Side-chain substitutions in a minibinder against a response regulatory domain

The chemical problem at this site is to cover exposed hydrophobic side chains on a helix while accommodating the hydroxyl, carboxylate and backbone groups around them. The target is a response regulatory domain-containing protein from the Bacteroidota/Chlorobiota group, possibly a single domain of it, and the binder is a helical protein of 71 residues. All structures and binding changes described here are computational predictions, not experimental observations.

Target sequence: MKMKNILFYSPDLSFCASVLMYFEKKYAVTTTNDFHQIEVFLKNSEFDMLILDSQPNEKIEQLICNIRPIPIIMTYVFTRNILTLESQIRSHVNAILYKPFDFEEMSGKIDILMAN

Starting binder sequence: NFAGLSIREKLRHVLEQVLPQFLKEISEGLEEDIIEKEFRKHFSKYLGDEALNEAWEFFREIFREYLRKLQ

Predicted complex (target, then binder):
Amino acid sequence: MKMKNILFYSPDLSFCASVLMYFEKKYAVTTTNDFHQIEVFLKNSEFDMLILDSQPNEKIEQLICNIRPIPIIMTYVFTRNILTLESQIRSHVNAILYKPFDFEEMSGKIDILMAN
Amino acid sequence: NFAGLSIREKLRHVLEQVLPQFLKEISEGLEEDIIEKEFRKHFSKYLGDEALNEAWEFFREIFREYLRKLQ
């Protein structure tokens, strides 16, 4: 009965702290607010999932195309001006959660992806 | 090594990074009620009232410890 390891990226420290609090007894969460640390963490530890709190952009696309295949959830605000980048990322991302959402919605997506 | 820390240790590490960011944003001085207002402003986006109060109590001790080290 081994806790799943989740790497959570957000530039918002309050979001990082809130994720740690919410999932305290359910998942082993590691957070970073530094985009460049994502690959460092992925190389140095084994993670079962990556959660990226970021609008789609070229750096995100490069990251998700170049890492080992693990489940990826992205969280961001939907806007029409990101549709092209969103369509390019969808082949590499397992779920998208559009803000606003609550932690129950996030937990449900994590549970579904981890069951497989 | 952050990944090897307990959840409480990870949370403390993250909250310790929050404090210097608040100090840069606050021009009014280091009063606890001002820090509380800034904390609740940022964290209420994610936390309901009970969790927010618990988080504030934890952060408040970090802030008070910082103030003691300034003496």
């Amino acid at each position: 009965m081994k806790m799943k390891n989740i790497l959570f990226y957000s530039p918002d420290l309050s979001f990082c702290a809130s994720v740690l609090m919410y999932f305290e007894k359910k998942y082993a969460v590691t957070t970073t607010n530094d985009f460049h640390q994502i690959e460092v963490f992925l190389k140095n530890s084994e993670f079962d999932m990556l959660i990226l709190d970021s609008q789609p952009n070229e750096k995100i696309e490069q990251l998700i195309c170049n890492i080992r295949p693990i489940p990826i959830i992205m969280t961001y605000v939907f806007t029409r001006n990101i549709l092209t980048l969103e369509s390019q990322i969808r082949s590499h991302v397992n779920a998208i959660l559009y803000k606003p959402f609550d932690f129950e919605e996030m937990s449900g997506k994590i549970d579904i992806l981890m069951a497989n | 090594n952050f990944a090897g820390l307990s959840i409480r240790e990870k949370l403390r590490h993250v909250l310790e990074q929050v404090l210097p960011q608040f100090l840069k944003e606050i021009s009014e001085g280091l009063e606890e009620d001002i820090i509380e207002k800034e904390f609740r402003k940022h964290f209420s986006k994610y936390l309901g009232d009970e969790a927010l109060n618990e988080a504030w109590e934890f952060f408040r001790e970090i802030f008070r410890e910082y103030l003691r080290k300034l003496q």

Each variant is made from the running best, initially the starting design, and is compared with it. All substitutions are in the binder.

(1) Gln17Asn and Gln21His replace two helix 1 residues that graze target Leu13 and Asn33. The variant ranks far worse. Both new side chains still brush Leu13 but no longer reach Asn33. Glutamine's length and flexibility may suit this edge, although such faint contacts hardly explain so large a drop.

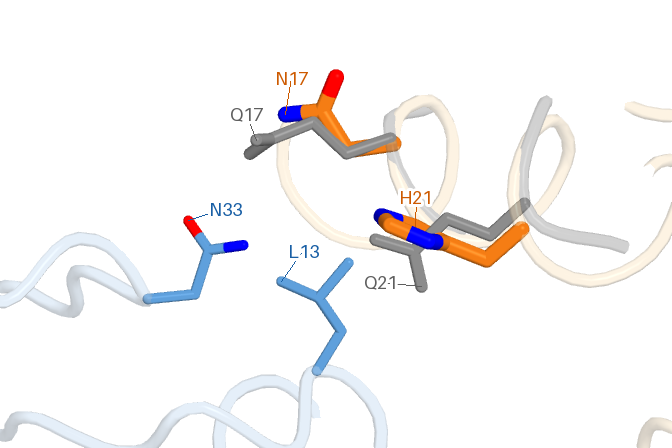
Gln17Asn and Gln21His near target Leu13 and Asn33, with old side chains gray, new ones orange and target residues blue. In every panel, a dashed line is a polar contact in that particular model; only those that persist from model to model count as bonds in the text.

(2) Phe43Glu alters a helix 2 residue lying against target Ser14 and Ala17, and Leu47Arg a loop residue resting on target Ser18. The pair is expected to reduce affinity sharply. No reliable binding pose emerges, plausibly because charged groups are costly to bury against these small, neutral residues.

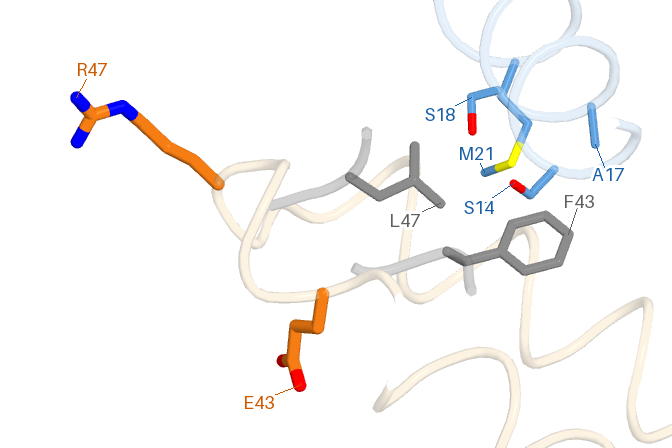
Phe43Glu and Leu47Arg laid onto the earlier design's pose, beside target Ser14, Ala17, Ser18 and Met21.

(3) Gly4Lys, in the N-terminal loop, and Glu57Lys, in helix 3, change positions that make no persistent target contact. This variant ranks worse. Neither lysine engages the target, so contacts offer no explanation; added positive charge or lost glycine flexibility could contribute.

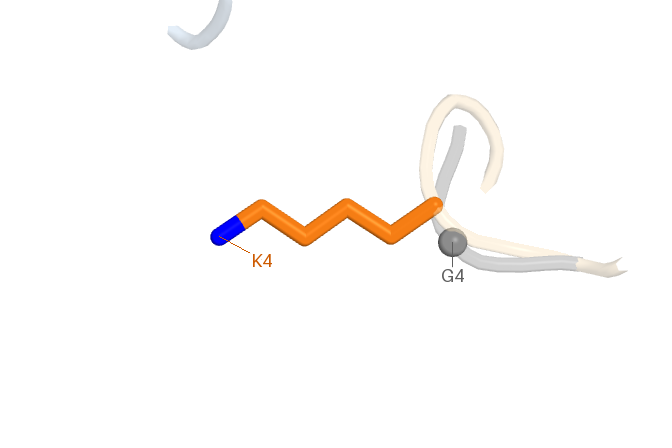
Gly4Lys, with no target residue close enough to be drawn.

(4) Glu54Lys reverses the charge of a helix 3 residue with no lasting hold on the target. A large reduction in affinity is expected. The lysine lies near target Lys25, suggesting repulsion. Binder Tyr46 also loses its packing against target Asp12, while binder His42 and Phe43 gain contacts that apparently do not compensate.

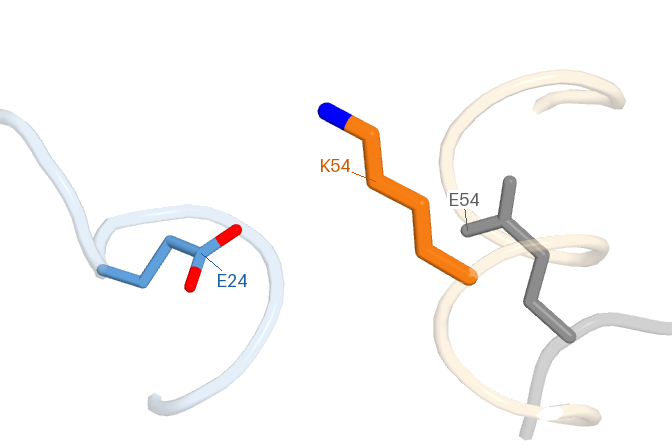
Glu54Lys, shown with target Glu24.

(5) Tyr46Phe and Leu47Phe alter the loop after helix 2. Tyr46 hydrogen-bonds to target Asp12 and packs against Asp12, Ser14, Phe15, Ser18 and Phe103, while Leu47 meets target Ser18. The variant ranks far worse, and its pose is uncertain. Loss of the tyrosine hydroxyl, crowding at position 47, or both could be responsible.

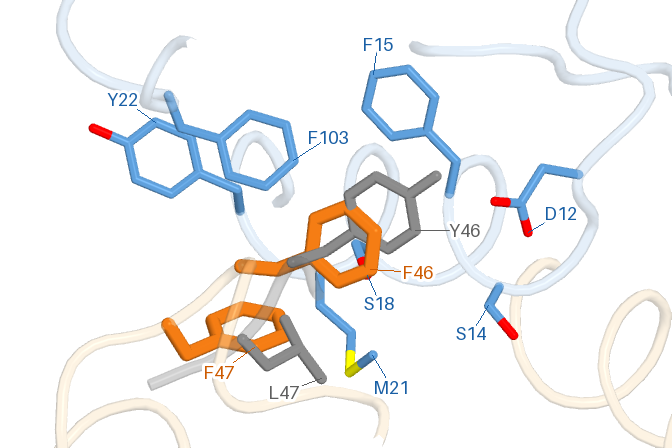
Tyr46Phe and Leu47Phe near target Asp12, Ser14, Phe15, Ser18 and Phe103.

(6) Leu11Met and Gln21Tyr both fall in helix 1, where Leu11 covers target Ala17 and Met21, and Gln21 skims target Leu13 and Asn33. Together they are expected to reduce affinity greatly. The model cannot place this binder with confidence, so neither new side chain's contacts can be assessed.

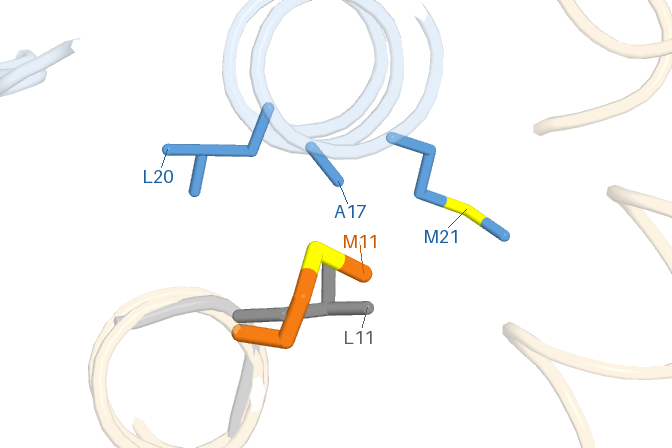
Leu11Met beside target Ala17, Leu20 and Met21.

(7) Phe2Ile changes an N-terminal loop residue that sits against target Thr30 and Phe41. The variant ranks better and becomes the running best. Isoleucine keeps both partners, while binder Gln17 gains a hydrogen bond to target Asn33 and binder Val14 loses contact with target Leu20. The smaller, branched side chain may let helix 1 settle more favorably.

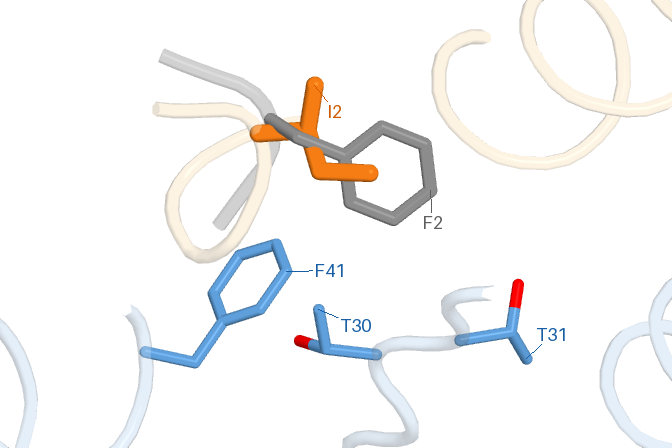
Phe2Ile beside target Thr30, Thr31 and Phe41.

(8) Gln21Leu replaces a helix 1 residue that now packs against target Leu13, and Glu54Asp shortens a helix 3 residue that grazes target Met21. The combination ranks far worse. The leucine only brushes Leu13, and the aspartate makes no steady contact. Binder Arg8 gains a salt bridge to target Glu24, but the hydrogen bond from binder Gln17 to target Asn33 disappears, suggesting an unfavorable shift of helix 1.

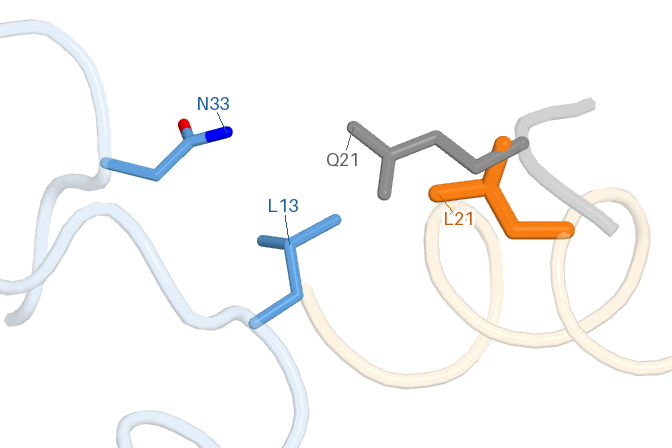
Gln21Leu near target Leu13 and Asn33.

(9) Ile7Tyr and Leu15Phe put aromatic rings on helix 1, where Ile7 contacts target Glu24 and Leu15 scarcely reaches target Ala17. The pair is expected to enhance affinity, and both are carried forward. Tyr7 spans target Leu20, Met21 and Glu24, and binder Phe15 covers target Ala17 and Met21. Binder Phe43 also reaches Met21. Fuller burial of this hydrophobic patch is the likely benefit, though the rings' separate contributions are unknown.

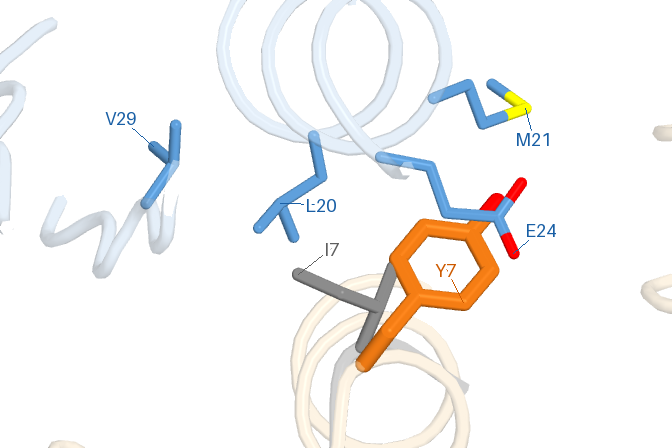
Ile7Tyr beside target Leu20, Met21, Glu24 and Val29.

(10) Ala3His changes a loop residue touching target Phe41. Lys10His replaces a helix 1 residue that lies along target Leu20 and hydrogen-bonds to target Thr30 and the Val29 backbone. The result ranks far worse. His10 keeps Leu20 but trades both bonds for one to the target Thr31 backbone. His3 bonds to target Thr30 and packs against Phe41, Ser45 and Phe47, while binder Ile2 loses Thr30. These additions may be poor replacements for lysine's long, charged reach to the strand.

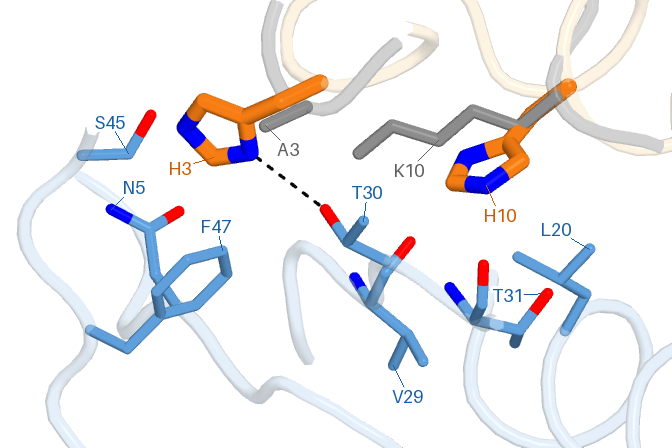
Ala3His and Lys10His near target Leu20, Val29, Thr30, Thr31, Ser45 and Phe47.

(11) Ile2Val trims the loop residue on target Thr30 and Phe41. Tyr46Gln removes the ring that bonds to target Asp12 and contacts Ser14, Phe15 and Ser18. Affinity is expected to fall steeply. Val2 retains only Phe41, and Gln46 touches target Ser18 and Phe103 without bonding to Asp12. Thinner contact at both ends of the interface probably contributes.

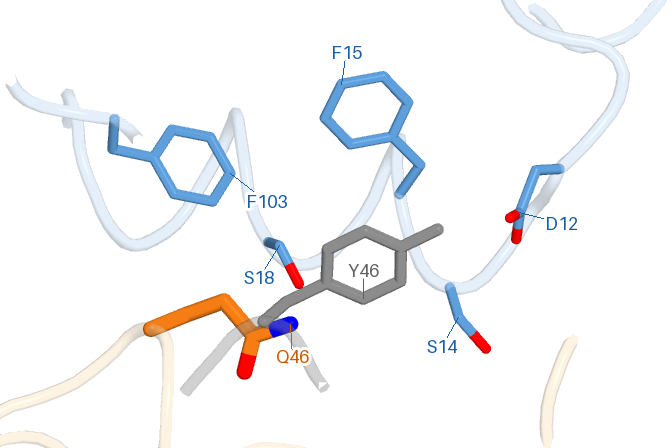
Tyr46Gln near target Asp12, Ser14, Phe15, Ser18 and Phe103.

(12) Tyr46Asn alone replaces the same loop tyrosine, with its bond to target Asp12 and packing on Ser14, Phe15 and Ser18. It ranks worse. Asparagine touches only target Phe103, and binder Gln17 loses its bond to target Asn33. A small amide apparently provides neither the ring's surface nor the reach of its hydroxyl.

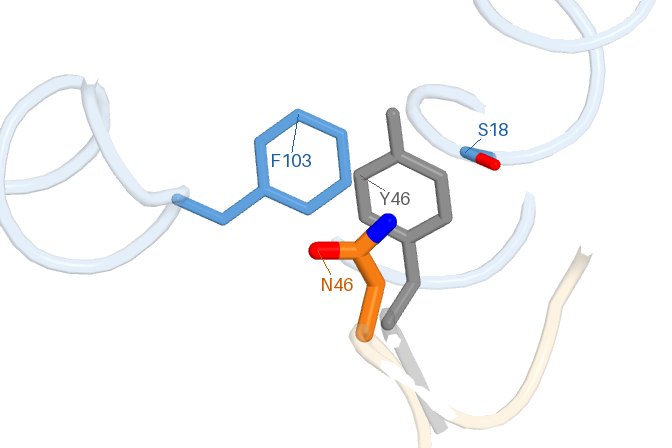
Tyr46Asn near target Ser18 and Phe103, with the old binder laid onto the new pose.

(13) Ile2Val is paired with Leu11Val, shortening the loop residue on target Thr30 and Phe41 and the helix 1 residue on target Ala17 and Met21. This variant ranks far worse. Val2 only grazes its partners, and Val11 contacts target Leu20 and Met21 but leaves Ala17, as does binder Phe43. The valines seem too short to preserve the original fit.

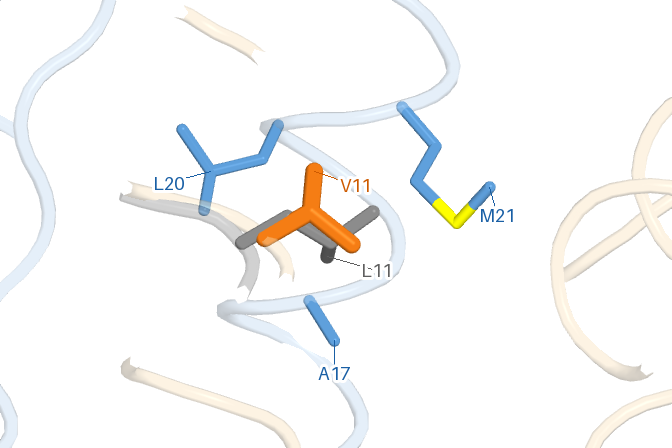
Leu11Val beside target Ala17, Leu20 and Met21.

(14) Pro20Gln, in helix 1, and Ala51Met, in helix 3, change residues with no consistent target contact. The variant is expected to enhance affinity and becomes the running best. Met51 reaches target Met21 and Tyr22, while binder Phe15, Phe43 and Leu47 give up contact with Met21. Gln20 stays clear of the target. New hydrophobic packing and a more regular helix without proline are both plausible causes.

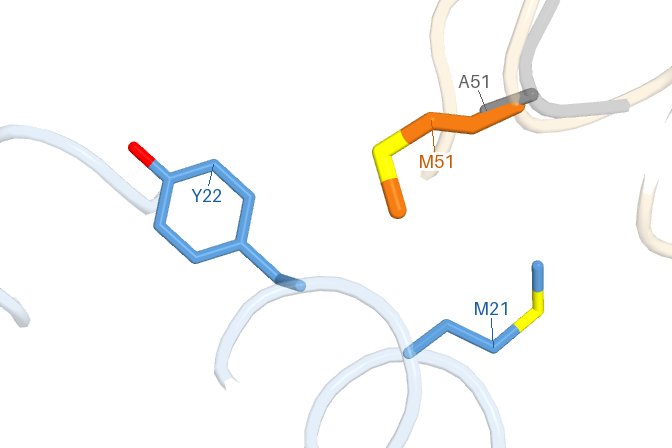
Ala51Met beside target Met21 and Tyr22.

(15) Tyr46Leu and Leu47Tyr swap neighboring loop residues, the first bonded to target Asp12 and nestled among Ser14, Phe15, Ser18 and Phe103, the second resting on Ser18. The swap ranks far worse. Leu46 keeps only Ser18, and Tyr47 merely brushes Ser18 and Phe103. The tyrosine's value therefore seems to depend on its exact placement.

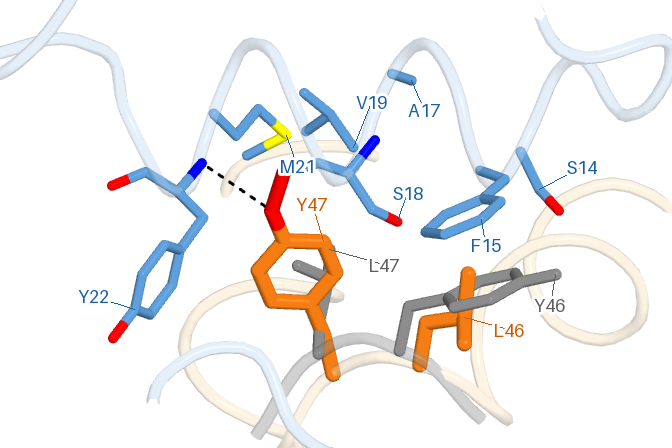
Tyr46Leu and Leu47Tyr near target Ser14, Phe15, Ser18 and Tyr22.

(16) Leu11Phe enlarges the helix 1 residue covering target Ala17, Leu20 and Met21, while Met51Ala removes the helix 3 side chain on target Met21 and Tyr22. The pair is expected to reduce affinity. Phe11 holds only Met21, Ala51 hardly touches it, and binder Tyr7 loses it. Poorer coverage of the hydrophobic patch is a likely cause.

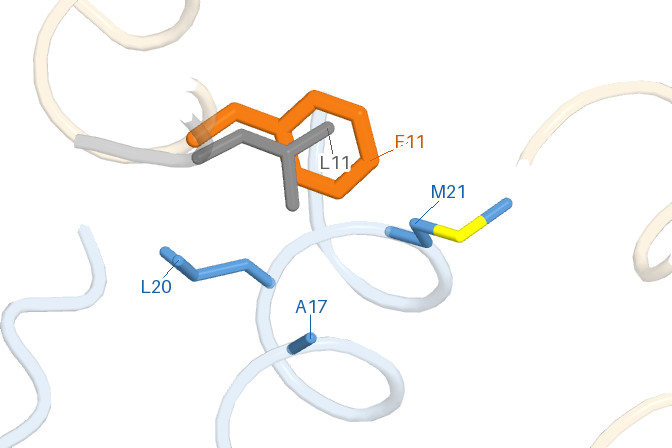
Leu11Phe beside target Ala17, Leu20 and Met21.

The overall best is variant 14, carrying Phe2Ile, Ile7Tyr, Leu15Phe, Pro20Gln and Ala51Met. It ranks far better than the starting design, and its interface is predicted with confidence.

Final binder sequence: NIAGLSYREKLRHVFEQVLQQFLKEISEGLEEDIIEKEFRKHFSKYLGDEMLNEAWEFFREIFREYLRKLQ

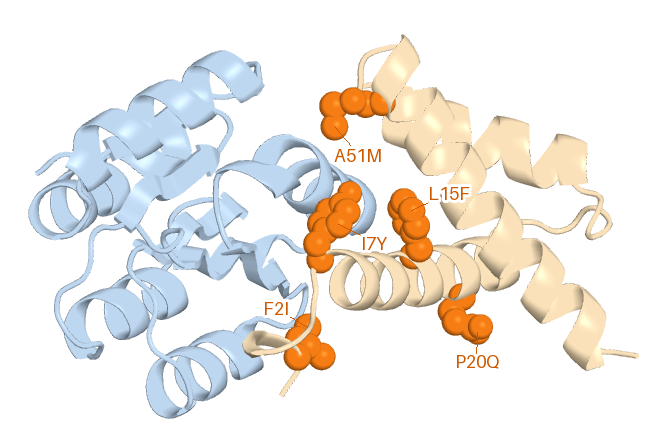
The final complex, with the target pale blue, the binder pale orange and side chains that differ from the start shown as orange spheres.

For this target, the predictions favor broad hydrophobic coverage of Ala17, Leu20, Met21 and Tyr22, supplied by aromatic residues at binder positions 7, 15 and 43, leucine at 11 and methionine at 51. Around that patch, they favor binder Tyr46 for its ring and its bond to target Asp12, binder Leu47 on target Ser18, binder Lys10 bonding to the strand at target Val29 and Thr30, and binder Ile2 on target Thr30 and Phe41. Glutamines at binder positions 17 and 21 appear to suit the edge at target Leu13 and Asn33.

Single substitutions argue against asparagine at binder position 46 and positive charge at 54, near target Lys25. Paired substitutions argue less directly against charges at 43 and 47, valine at 2, and replacing Lys10, Leu11 or Gln21.